User: A loop glutamine stands out at this site on a glyoxalase-like domain protein from Rhodobacterales. How does the starting nanobody meet it?

Target: MARITGIDGIFLRAHGPDALTGWYRRHPGVVPSRPGPQHQEAGPTAVSVFAEDDAYWPADRHWMLNLRTDDIDGLLAHLSAAGIEARTDPAWDAQGIGRFARIHDPEGTPIELREPPAA

Starting nanobody: QVQLVESGGGLVQAGGSLRLSCAASGSTSRIDGMGWYRQAPGKQRELVAVIRRGGRPFYADSVEGRSTISSDNAKNTVYLQLSSLKPEDTAVYYCNAADSSSEDDGPGETYWGQGTQVTVSS

Expert: Everything said here about structures and binding comes from computed predictions, not measurements. That glutamine, target Q95, hydrogen-bonds with binder G33, Y37 and N96, and lies against binder V50 and A98. Numbering is sequential along each chain, not by an antibody scheme.

User: The first round is G33N, in the binder's CDR1, where glycine's backbone bonds to target Q95. What happens?

Expert: The calculation strongly disfavors it, and no reliable binding pose emerges. There may be too little room for a side chain here.

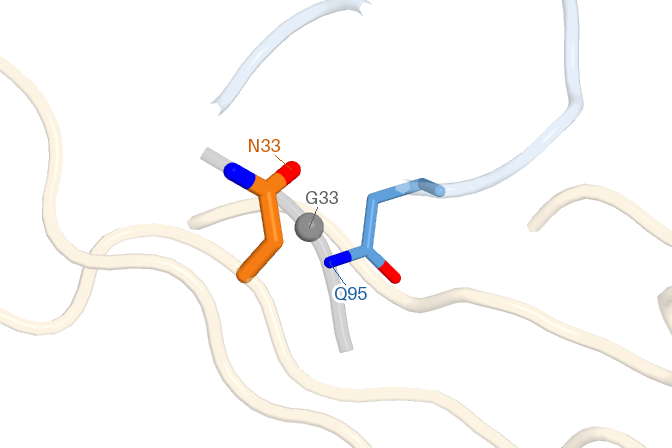
G33N beside target Q95, with the old side chain gray, the new one orange and target residues blue. In every panel, a dashed line is a polar contact in that particular model; the text counts only contacts that most of the models share.

User: What about D99V+S100G+S101T+T110V in CDR3? D99 grazes target A91, S100 rests on target W92, S101 hydrogen-bonds to target R87 and D89, and T110 contacts target A91.

Expert: This set is favored and becomes the current lead. T101 now lies against target Y56, G100 only brushes target D89 and W92, and both valines keep their predecessors' contacts. These shifts offer no clear explanation, and no single replacement can be credited.

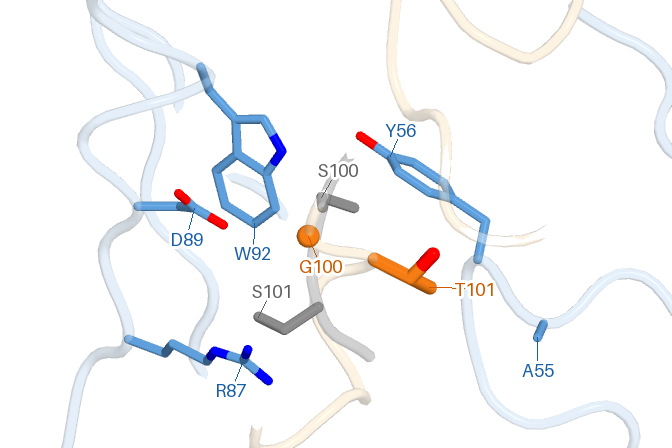
S101T and S100G with target Y56, R87, D89 and W92.

User: In CDR2, binder R53 lies against target F50 and Y56 and forms a salt bridge with target D54. How does R53Q fare?

Expert: It is predicted to destabilize the complex greatly. Glutamine keeps both aromatic contacts and hydrogen-bonds to target D54, while binder D32 leaves target Y56. A neutral hydrogen bond probably cannot substitute for the charge pair.

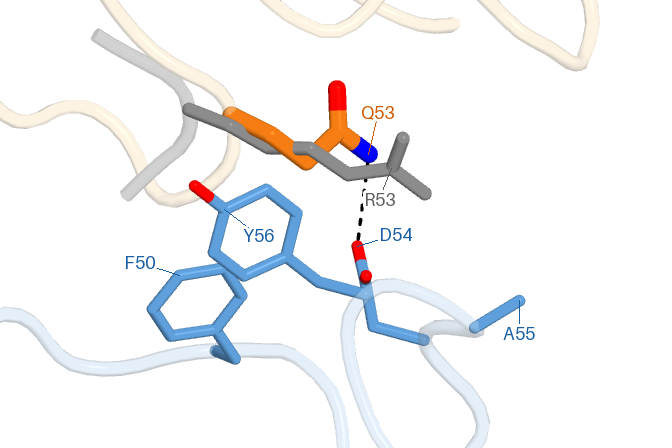
R53Q with target F50, D54 and Y56.

User: And V50G+R53I+E103S+G106T? Besides R53's contacts, this involves V50's packing on target Q95 and I97, G106's backbone bond to target R87, and E103's contacts with target W57, P58, R102 and H104.

Expert: The combination is heavily disfavored, with no dependable pose. Removing two salt bridges, R53's to target D54 and E103's to target R102, plausibly contributes.

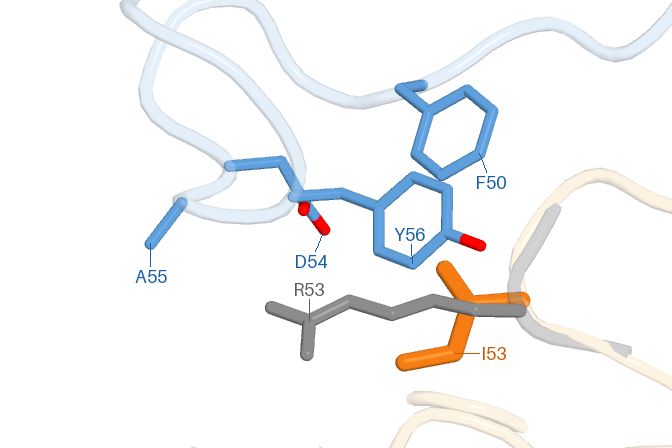
R53I overlaid on the earlier pose, near target F50, D54 and Y56.

User: Binder S102, in CDR3, touches target W92 and hydrogen-bonds to target R87 and R102. What does S102D do?

Expert: Predicted stability is essentially unchanged, so the current lead keeps serine. Aspartate makes no persistent target contact, which suggests that serine's contacts are dispensable.

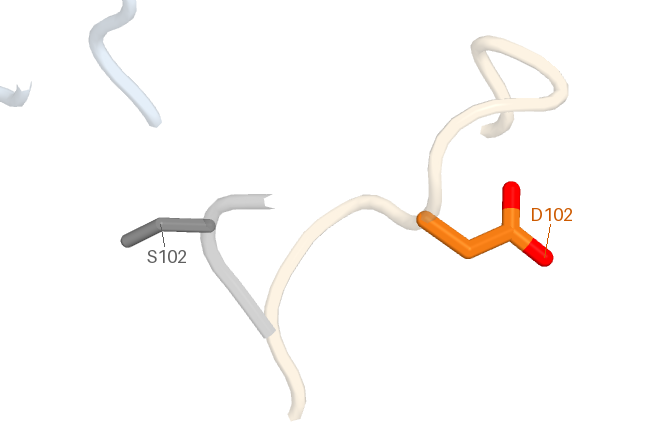
S102D, with the old binder overlaid on the new pose.

User: What of V50I, where the CDR2 valine sits against target Q95 and I97?

Expert: A large destabilization is predicted, and the binder cannot be placed with confidence. Isoleucine adds only one carbon, so the fit may be very tight.

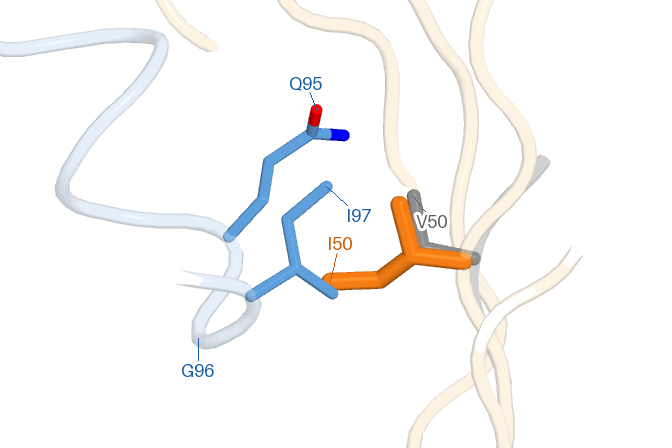
V50I overlaid on the earlier pose, beside target Q95, G96 and I97.

User: D32Y+G33F puts two rings into CDR1. D32 touches target Y56 and hydrogen-bonds to target W92, while G33 bonds to target Q95. What follows?

Expert: The pair is strongly disfavored. Y32 meets target Y56 and W92, and F33 meets target W92, Q95 and I97, but both original hydrogen bonds vanish. Although binder Y37 gains a bond to target Q95, binder R52 leaves target I97 and binder R53 leaves target Y56. The rings seem to pack at their neighbors' expense.

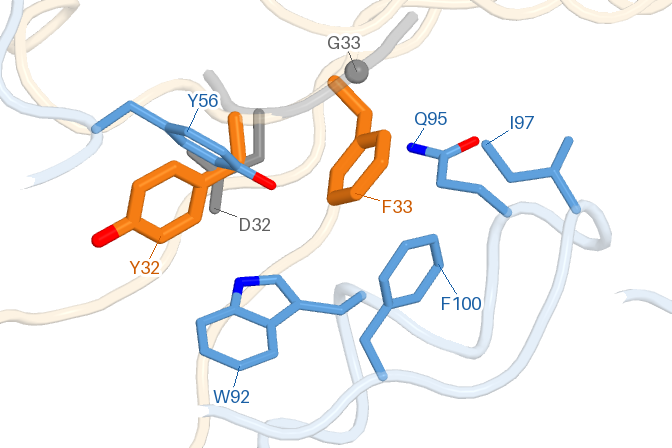
D32Y+G33F among target Y56, W92, Q95 and I97.

User: How does V50L compare with valine against target Q95 and I97?

Expert: The calculation disfavors it sharply and finds no trustworthy pose. Leucine and isoleucine branch differently yet fare alike, pointing to size as the likely problem.

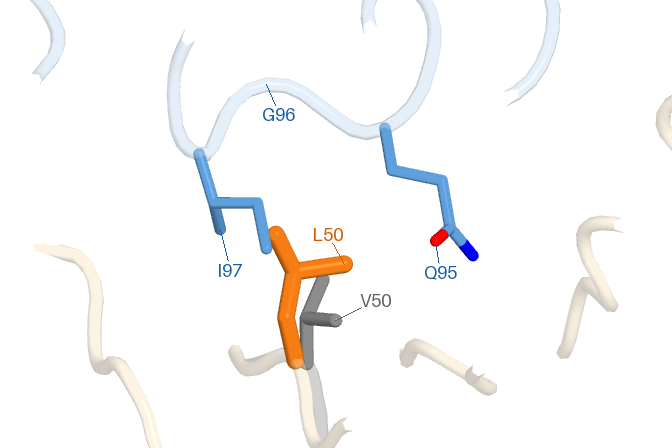
V50L overlaid on the earlier pose, beside target Q95, G96 and I97.

User: What about D32V+R56W? D32 contacts target Y56 and W92, and R56, in CDR2, rests on target A46 near target R114.

Expert: Together they are predicted to stabilize the complex, and both join the current lead. V32 still touches both target rings, while W56 spreads across target A46, N66 and R114; binder R52 loses contact with target I97. Trading repulsion between arginines for broad aromatic packing may explain the gain, though neither replacement is tested alone.

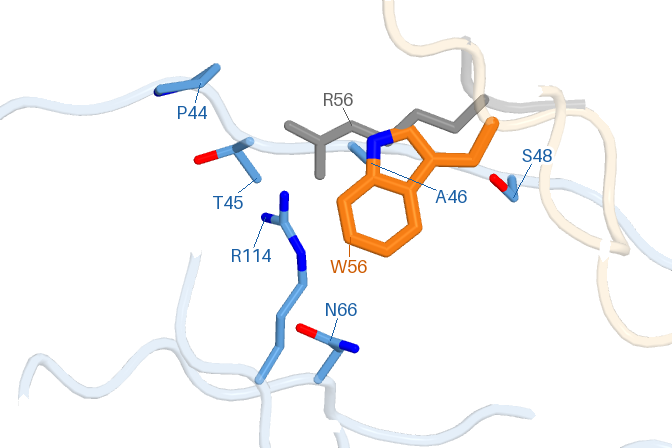
R56W with target A46, N66 and R114.

User: Binder E109, in CDR3, only skims target A91. Does E109Q matter?

Expert: It is disfavored by the calculation. Glutamine skims the same residue, so the contacts do not explain why.

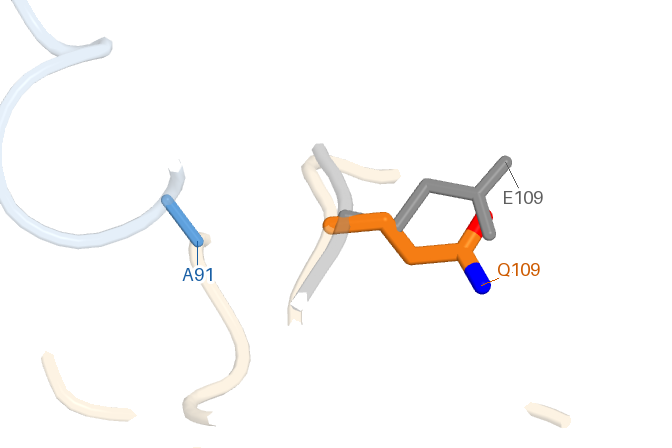
E109Q near target A91.

User: And M34L+G108Y? M34, in CDR1, grazes target Q95, and G108, in CDR3, grazes target D89 and A91.

Expert: This round is predicted to destabilize the complex severely, leaving no credible pose. Tyrosine might crowd the loop, or leucine might disturb the nanobody's core.

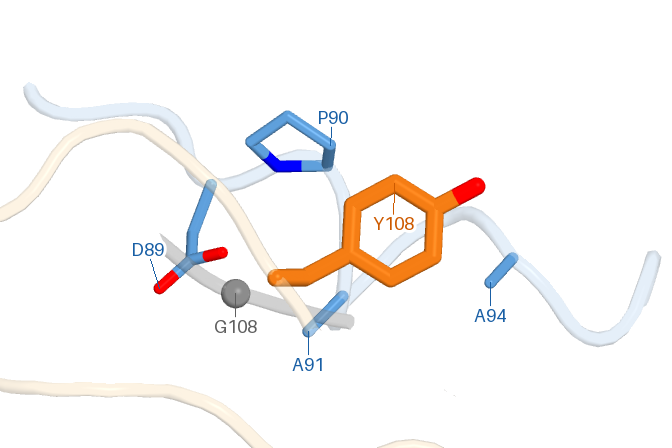
G108Y with target D89, P90, A91 and A94.

User: How does G33T+W56R+T101S+V110T do? G33 bonds to target Q95, W56 covers target A46, N66 and R114, T101 now bonds to target D89, and V110 brushes target A91 and A94.

Expert: It is strongly disfavored, and its placement is uncertain. Three replacements restore starting residues that once supported a pose, so suspicion falls on G33T, in line with G33N.

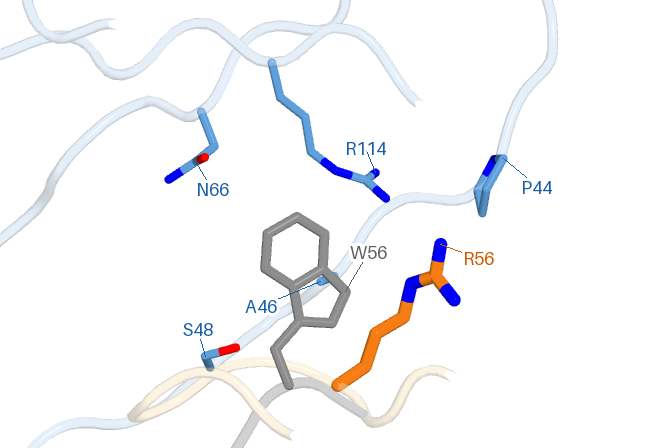
W56R with target A46, N66 and R114.

User: Consider G33Y+R52Y. G33 bonds to target Q95, while R52, in CDR2, hydrogen-bonds to target Y56 and the W92 backbone, touches target F100 and pairs with target E112.

Expert: The prediction is a major destabilization without a reliable pose. Tyrosine probably cannot reproduce arginine's charged network, but losing the glycine could be enough by itself.

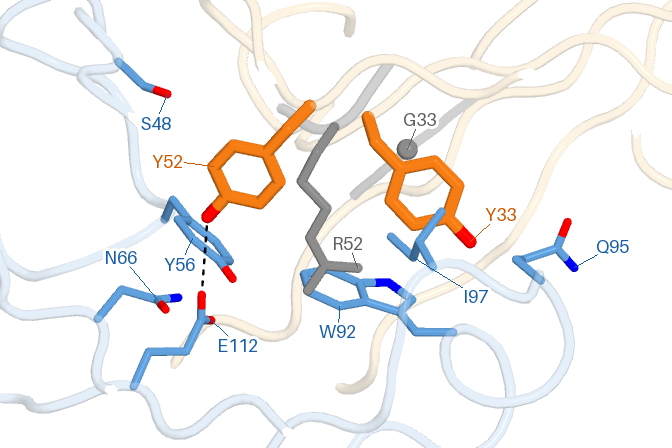
R52Y and G33Y among target Y56, W92, Q95 and E112.

User: What about R52W+G54M+F58V+G108R? R52 holds that same network, and F58 lies on target I97 and R114. G54 lightly touches target S48, V49 and F50, as G108 does target D89 and A91.

Expert: The calculation heavily disfavors these and settles on no convincing pose. Added bulk at three positions and a lost ring at the fourth could each contribute.

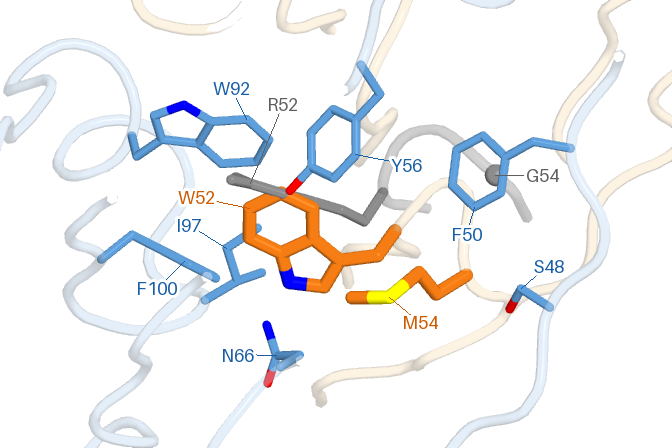
R52W and G54M among target S48, F50, Y56 and W92.

User: Binder A97, at the base of CDR3, has only marginal contact with target Q95. What does A97K do?

Expert: It is favored and enters the current lead. Lysine's own contact stays marginal, but binder L47 meets target G96, and binder G100 gains a backbone bond to target W92. Binder T101 trades its bonds to target D89 for contact with target Y56, which binder V32 leaves. The benefit may be indirect, through a resettled CDR3.

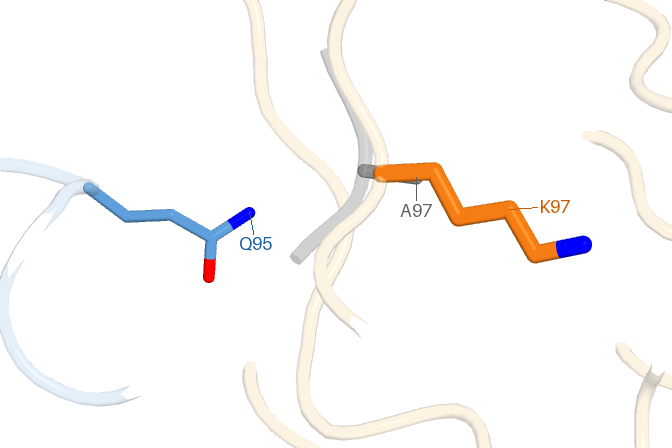
A97K near target Q95.

User: And F58I+G108D? F58, in CDR2, rests on target I97 and R114, and G108's backbone now bonds to target D89.

Expert: The pair is predicted to destabilize the complex. I58 reaches only target I97, and D108 makes no lasting contact. Some packing appears elsewhere, but the recent L47 and G100 contacts on the binder disappear. The smaller side chain, repulsion from target D89, or both may be responsible.

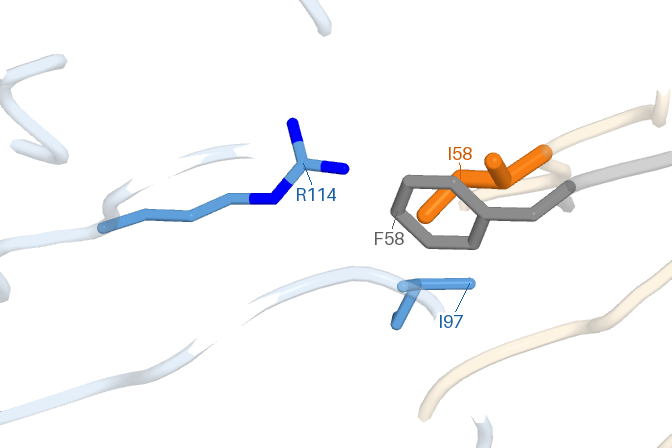
F58I with target I97 and R114.

User: Which design stands best overall?

Expert: The one carrying D32V+R56W+A97K+D99V+S100G+S101T+T110V. The calculation strongly favors it over the start and models its interface confidently.

Final nanobody: QVQLVESGGGLVQAGGSLRLSCAASGSTSRIVGMGWYRQAPGKQRELVAVIRRGGWPFYADSVEGRSTISSDNAKNTVYLQLSSLKPEDTAVYYCNKAVGTSEDDGPGEVYWGQGTQVTVSS

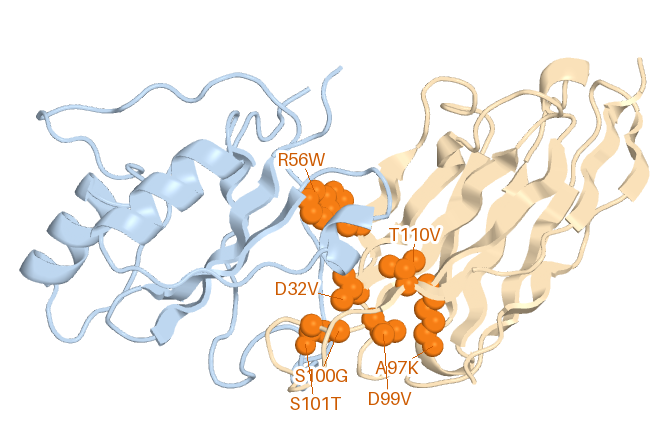
The final complex, target pale blue and binder pale orange, with side chains that differ from the start as orange spheres.

User: What does this target want from a binder?

Expert: The predictions favor a close fit around target Q95, with binder G33, Y37 and N96 supplying hydrogen bonds and a compact valine at binder position 50. In CDR2, they favor positively charged R53 opposite target D54. The best design also has binder R52 bonded to the backbone of target W92, and aromatic binder W56 and F58 against target R114, though these positions only change in combinations. Its CDR3 keeps glycines at 100 and 108 for backbone bonds, and acidic E103 opposite target R102.

The predictions argue against adding a side chain at binder position 33, enlarging 50, or neutralizing 53 or 109. Contacts alone are an incomplete guide: well-connected binder S102 tolerates replacement, while A97K is favored despite hardly touching the target.